Antibody Fv design against an Arthrobacter DUF6993 protein

The target is a DUF6993 domain-containing protein from Arthrobacter, possibly just one domain of it. The site is mostly helical, with a few loop residues.

Target sequence: MAARVKTSLTALGNTTKSPNRGQMMQAMLSAGAVKNTVEVSIDKTPTGLAVDAIQSAARVAKECVIGQVRDGKAAVTVLPVLATDLCFVGDQH

Starting Fv: VH: QVQLVESGGGVVQPGRSLRLSCAASGFDFSNATMHWIRQSPGKGLEWVAIIFAFASITYYADSVKGRFTISRDNSKNTLYLQMNSLRAEDTAVYYCAKYEFSDDDDIEALTVWGQGTTVTVSS VL: DIQMTQSPSTLSTSVGDRVTITCRASQSIDNYLAWYQQKPGKAPKLLIYKASNLQSGVPSRFSGSGSGTEFTLTISSLQPDDFATYYCQQDFYPLTFGQGTKLEIK

Structures and binding outcomes here are all model predictions, and none comes from an assay. HC and LC mark the antibody's heavy and light chains, each numbered sequentially, and unmarked residues are the target's. Each mutant is built on and compared with the parent, the best design so far.

HC p.Phe101Leu replaces a CDR-H3 ring that packs against Gly22, Met25, Gln26 and Leu29. Predicted call: far worse. The model cannot place the mutant reliably. Leucine is also hydrophobic, so the site probably needs the ring's broad, flat face.

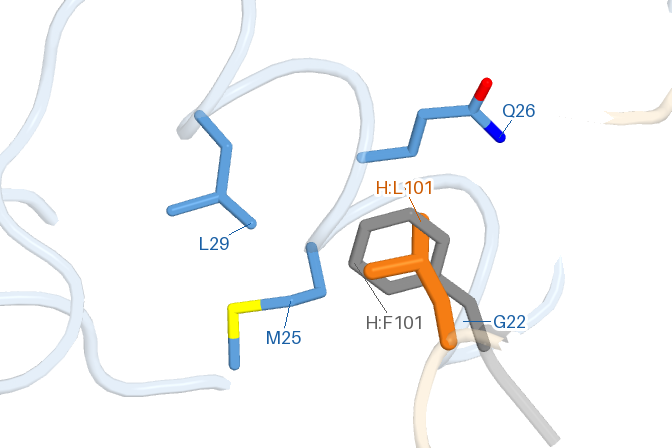
HC p.Phe101Leu beside Gly22, Met25, Gln26 and Leu29, with the old side chain gray, the new one orange and target residues blue. Dashes in these pictures mark polar contacts in a single prediction; the text counts only contacts that most of the models share.

HC p.Asn31Ser changes a residue that grazes Gln23 and Gln26, while LC p.Asp91Gln replaces a salt bridge partner of Lys35. Think of the pair as a large downgrade to predicted binding. No dependable complex emerges. Lost charge pairing is the likelier cause, though neither mutation is tested alone.

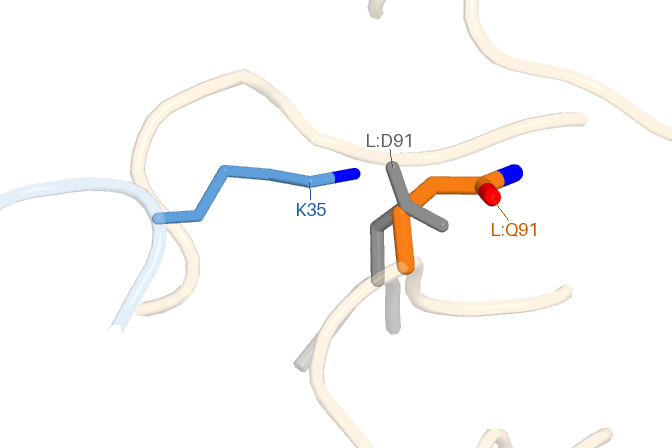
LC p.Asp91Gln beside Lys35.

HC p.Phe52Ser removes a ring lying on Gln26, Leu29 and Ser30. With it come HC p.Tyr59His, where tyrosine hydrogen-bonds to the Ser30 and Gly32 backbone, and LC p.Asp91Asn, at the Lys35 salt bridge. This mutant loses much of its predicted affinity. Its docking is uncertain, plausibly because it gives up packing, reach and charge together.

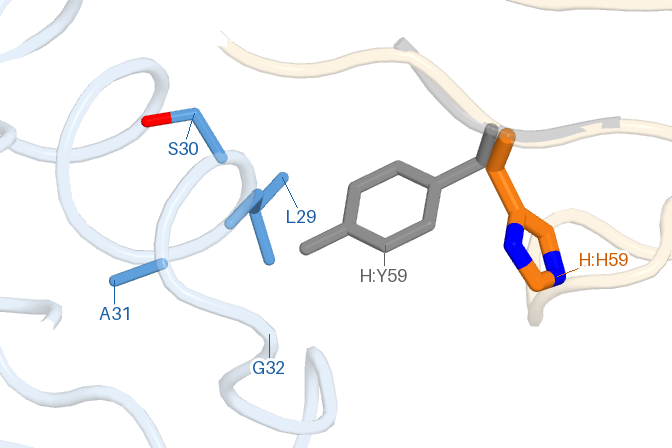
HC p.Tyr59His, overlaid on the parent's pose, near Leu29, Ser30, Ala31 and Gly32.

HC p.Phe52Trp enlarges the ring on Gln26, Leu29 and Ser30, and HC p.Phe54Arg replaces the one on Ala11, Leu12, Gln26 and Ala27. Relative to the parent, they make the modelled interaction far weaker. No convincing pose is found. Tryptophan may crowd the helix, or arginine may bring charge into a largely nonpolar patch.

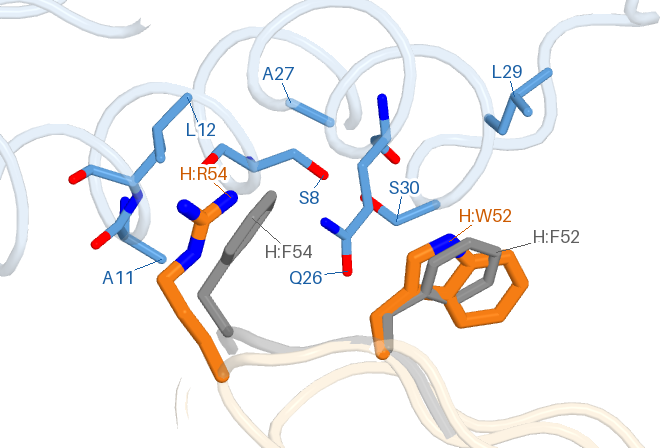
HC p.Phe52Trp and p.Phe54Arg, overlaid on the parent's pose, near Ala11, Leu12, Gln26, Leu29 and Ser30.

HC p.Tyr59Thr shortens the side chain that reaches the Ser30 and Gly32 backbone, and LC p.Phe92Met replaces a ring against Val34, Lys35 and Asn36. Predicted call: worse. HC Thr59 makes no lasting contact and LC Met92 keeps only Asn36. HC Glu108 gains packing on Lys35, but HC Phe54 loses Ala11. Both new side chains seem to cover less of the target than the rings did.

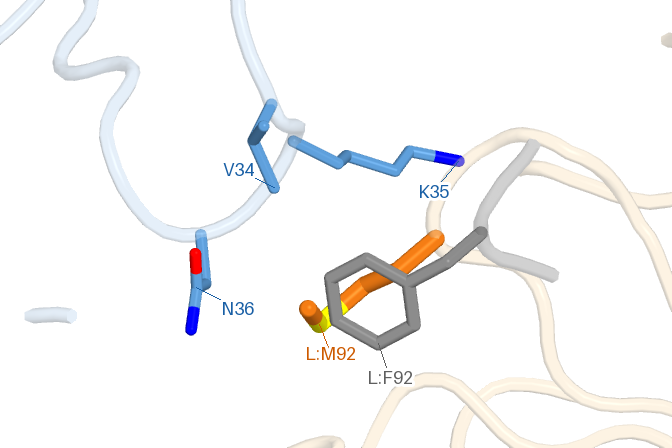
LC p.Phe92Met beside Val34, Lys35 and Asn36.

HC p.Ala53Pro alters a residue whose backbone hydrogen-bonds to Gln26. HC p.Phe54Tyr adds a hydroxyl to the ring on Ala11, Leu12, Gln26 and Ala27, and LC p.Tyr32Phe takes one off the ring on Lys35 and Asn36. Think of the trio as an upgrade to predicted binding, and as the new parent. HC Pro53 packs against Gln26, HC Tyr54 lies on Ala11, Leu12 and Thr15, and LC Phe32 keeps the old contacts. Proline may stiffen CDR-H2 in a useful shape, but the credit cannot be divided.

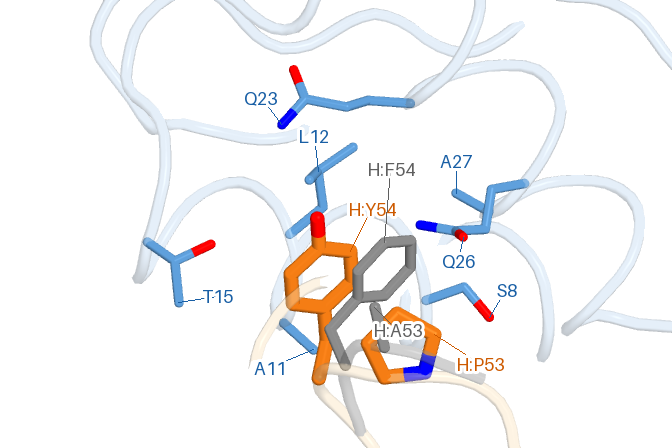
HC p.Ala53Pro and p.Phe54Tyr near Ala11, Leu12, Thr15 and Gln26.

HC p.Phe52Asn puts a small amide in place of the ring on Gln26, Leu29 and Ser30, and HC p.Glu108Trp replaces an acid that packs and pairs with Lys35. The mutant's predicted affinity falls steeply. It has no trustworthy pose, which could reflect lost packing, lost charge or both.

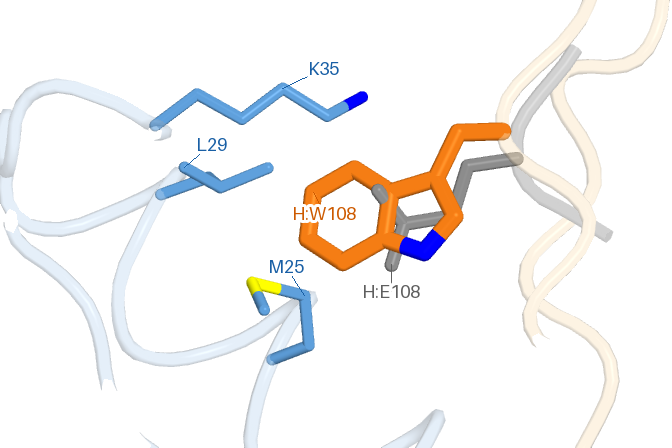
HC p.Glu108Trp, overlaid on the parent's pose, near Met25, Leu29 and Lys35.

HC p.Phe52Leu tries an aliphatic side chain against Gln26, Leu29 and Ser30, while HC p.Tyr99Arg replaces a hydrogen bond partner of Lys35. Compared with the parent, the computed interaction is much weaker. The model settles on no clear arrangement. Arginine would probably repel Lys35, so this says little about leucine alone.

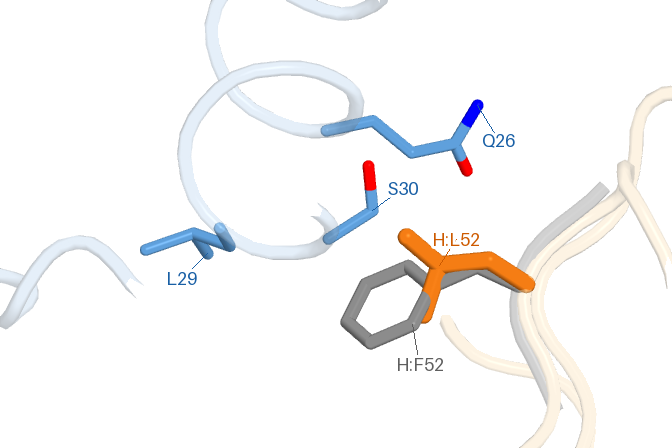
HC p.Phe52Leu, overlaid on the parent's pose, near Gln26, Leu29 and Ser30.

HC p.Asn31Asp makes an acid of a CDR-H1 residue that now only brushes Thr15 and Gln26. Predicted call: better, and the mutation is carried forward. HC Asp31 hydrogen-bonds to Gln26 through its backbone. That points to a small adjustment of the loop, though the contacts do not explain why aspartate helps.

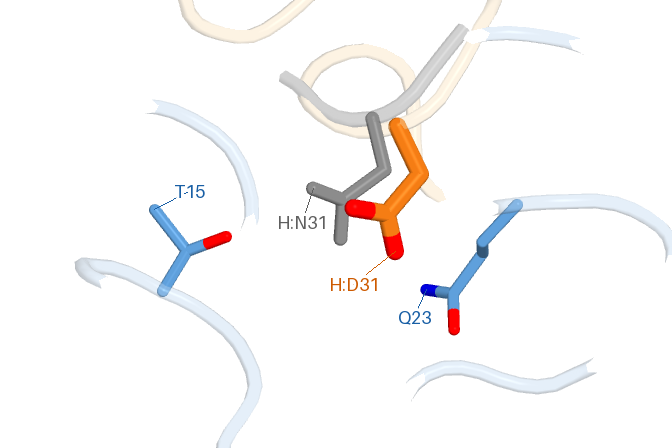
HC p.Asn31Asp near Thr15 and Gln23.

HC p.Thr33Leu replaces a hydrogen bond partner of Gln26, and LC p.Asp91Phe an acid paired with Lys35. HC p.Asp103Glu lengthens a residue that touches Asn20, bonds to the Arg21 backbone and sits near the like-charged Asp43. Think of the set as a major downgrade to modelled binding. Its placement is unreliable, perhaps because Gln26 and Lys35 each get a hydrophobic neighbor in place of a polar one.

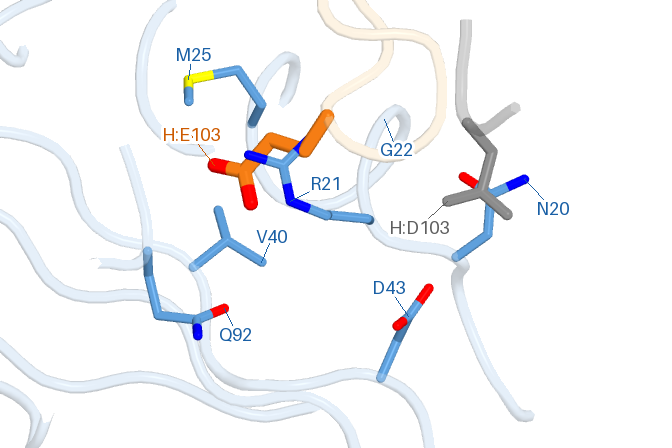
HC p.Asp103Glu, overlaid on the parent's pose, near Asn20, Arg21 and Asp43.

HC p.Pro53Leu and p.Ile57Gln change residues packed against Gln26 and Ser30 respectively, and HC p.Asp106Asn neutralizes one that by now scarcely reaches Arg21. The mutant loses a great deal of predicted affinity. HC Gln57 still touches Ser30 and HC Asn106 hydrogen-bonds to Arg21, but HC Leu53 has no stable contact and LC Asp91 stops packing on Lys35. Losing the proline's fit may outweigh the new bond.

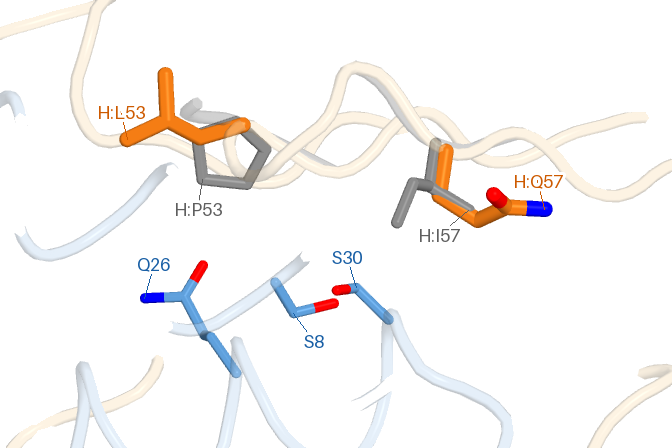
HC p.Pro53Leu and p.Ile57Gln near Ser8, Gln26 and Ser30.

HC p.Tyr59Met removes the hydroxyl bonded to the Ser30 backbone, HC p.Phe101Leu the ring on Gly22, Met25, Gln26 and Leu29, and HC p.Glu108Arg an acid paired with Lys35. Relative to the parent, they make the predicted interaction far weaker. No credible complex forms. The leucine was already very costly alone, and reversing a charge beside Lys35 probably adds repulsion.

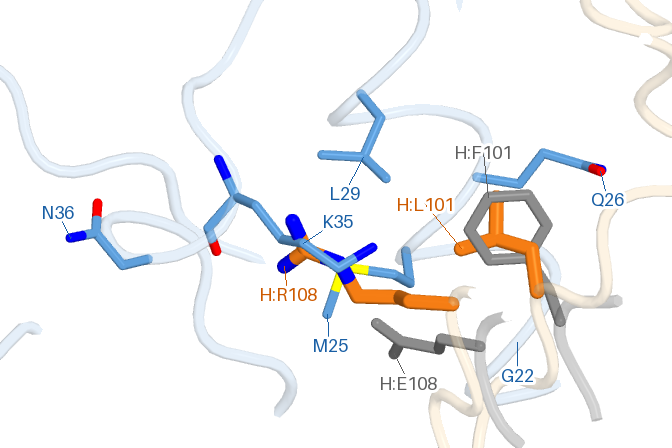
HC p.Phe101Leu and p.Glu108Arg, overlaid on the parent's pose, near Met25, Gln26, Leu29 and Lys35.

HC p.Phe52Ser and p.Pro53His change neighbors that both pack on Gln26, the former also on Leu29 and Ser30. LC p.Asp30Leu replaces a hydrogen bond partner of Asn36. Predicted call: far worse. The binding mode is unresolved, possibly because CDR-H2 loses both packing surface and rigidity.

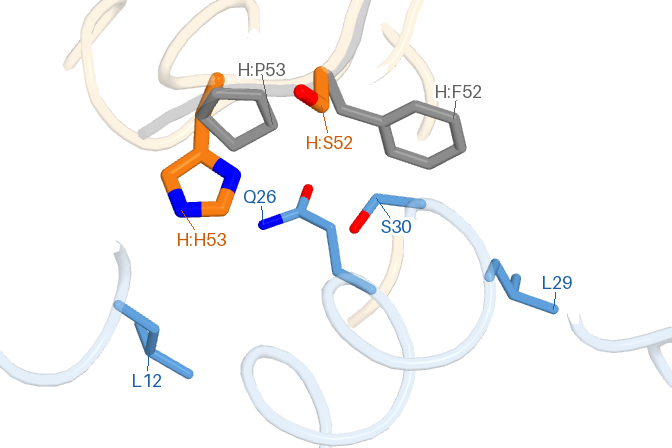
HC p.Phe52Ser and p.Pro53His, overlaid on the parent's pose, near Leu12, Gln26, Leu29 and Ser30.

HC p.Thr33Asn alters a hydrogen bond partner of Gln26. HC p.Tyr54Arg replaces a ring that lies on Ala11, Leu12 and Thr15 and bonds to Gln23, and HC p.Asp103Trp adds bulk at the contact with Asn20 and the Arg21 backbone. Think of these as a heavy downgrade to expected binding. The model cannot dock the mutant with confidence. Arginine may suit the nonpolar patch poorly, but any of these mutations could be responsible.

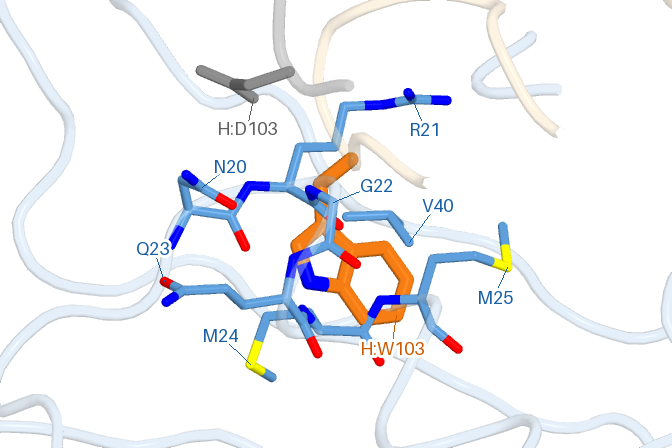
HC p.Asp103Trp, overlaid on the parent's pose, near Asn20, Arg21 and Gly22.

HC p.Ala55Ile enlarges a residue that just skims Ala11, and HC p.Tyr99Gln replaces a ring hydrogen-bonded to Lys35. The mutant's computed affinity drops sharply. The pose shifts: HC Ile55 meets Arg4, Thr7 and Ala31, and HC Ile57 gains Ala31. Meanwhile HC Gln99 has no persistent partner, HC Phe52 loses Gln26, HC Tyr54 loses Thr15 and HC Tyr59 loses its bond to Ser30. The new packing apparently comes at the expense of more useful contacts.

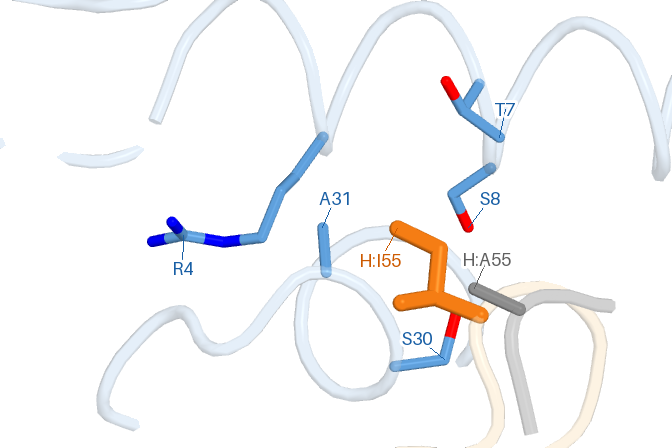
HC p.Ala55Ile, with the parent overlaid on the new pose, near Arg4, Thr7 and Ala31.

HC p.Tyr54Val shrinks the residue against Ala11, Leu12, Thr15 and Gln23. HC p.Phe101Tyr adds a hydroxyl to the ring on Gly22, Met25, Gln26 and Leu29, and LC p.Asp91Asn neutralizes a partner of Lys35. Against the parent, the modelled interaction is much weaker. No firm pose results. Reduced packing, a buried hydroxyl and the missing salt bridge are all possible causes.

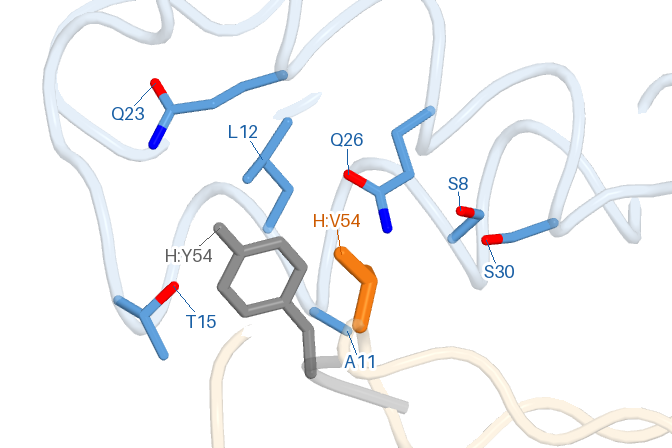
HC p.Tyr54Val near Ala11, Leu12, Thr15 and Gln23.

HC p.Ser56Gly changes a residue with no regular target contact, and HC p.Ile57Thr one that packs on Ser30. Predicted call: better, so this becomes the parent. HC Thr57 hydrogen-bonds to Ser30, while HC Gly56 still makes no lasting contact. A hydroxyl plausibly suits serine better than a hydrocarbon does, though glycine may also ease the loop's turn.

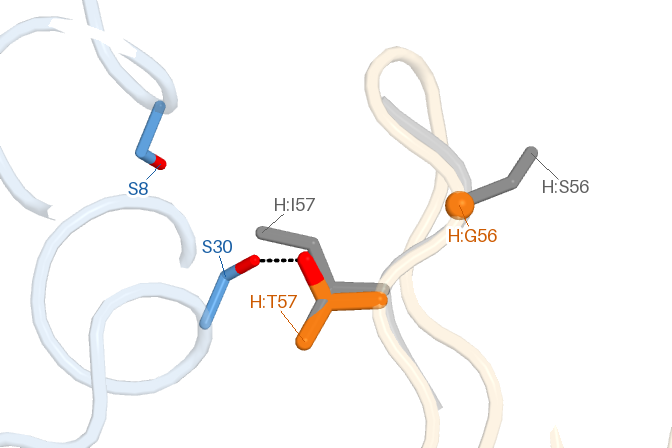
HC p.Ser56Gly and p.Ile57Thr near Ser8 and Ser30.

HC p.Phe101Tyr modifies the ring on Gly22, Met25, Gln26 and Leu29, this time with LC p.Phe92Asn, which replaces the ring on Val34, Lys35 and Asn36. Think of the pair as a large downgrade to predicted binding. HC Tyr101 keeps the same partners, whereas LC Asn92 only grazes Lys35 and Asn36. Lost light-chain packing is the visible suspect, although the hydroxyl may carry its own cost.

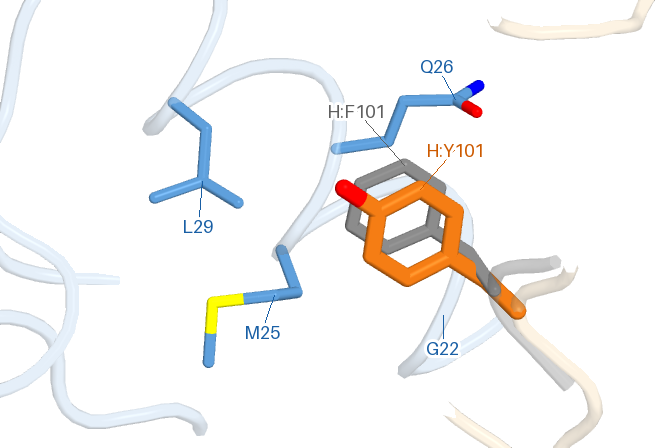
HC p.Phe101Tyr beside Gly22, Met25, Gln26 and Leu29.

The best design carries HC p.Asn31Asp, p.Ala53Pro, p.Phe54Tyr, p.Ser56Gly and p.Ile57Thr, plus LC p.Tyr32Phe. It is predicted to bind far better than the starting Fv, with a confidently modelled interface.

Final Fv: VH: QVQLVESGGGVVQPGRSLRLSCAASGFDFSDATMHWIRQSPGKGLEWVAIIFPYAGTTYYADSVKGRFTISRDNSKNTLYLQMNSLRAEDTAVYYCAKYEFSDDDDIEALTVWGQGTTVTVSS VL: DIQMTQSPSTLSTSVGDRVTITCRASQSIDNFLAWYQQKPGKAPKLLIYKASNLQSGVPSRFSGSGSGTEFTLTISSLQPDDFATYYCQQDFYPLTFGQGTKLEIK

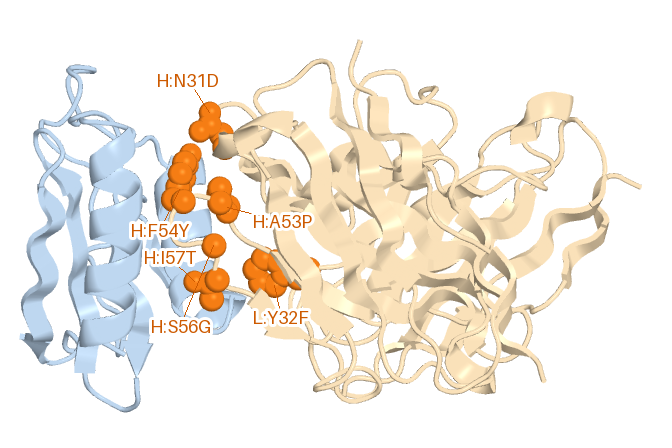
The final complex, with the target pale blue, the binder pale orange and side chains that differ from the start as orange spheres.

The predictions favor aromatic cover for the helical surface: HC Phe101 on Gly22, Met25, Gln26 and Leu29, HC Phe52 on Gln26, Leu29 and Ser30, and HC Tyr54 on Ala11, Leu12 and Thr15, with HC Pro53 against Gln26. They favor hydrogen bonds from HC Thr33 to Gln26, HC Thr57 to Ser30, HC Tyr59 to the Ser30 and Gly32 backbone, and HC Asp103 to the Arg21 backbone. Lys35 is best served by the acids HC Glu108 and LC Asp91, the hydroxyl of HC Tyr99, and the flanking rings LC Phe32 and LC Phe92.

The predicted gains come from modest changes that keep these rings and acids, mostly in CDR-H2, along with aspartate at HC 31. The predictions argue against shrinking the rings, putting arginine at HC 54, adding bulk at HC 55, and neutralizing or reversing the charge around Lys35. Only the preferences for HC Phe101 over leucine and HC Asp31 over asparagine rest on single mutations; the others are inferred from combinations.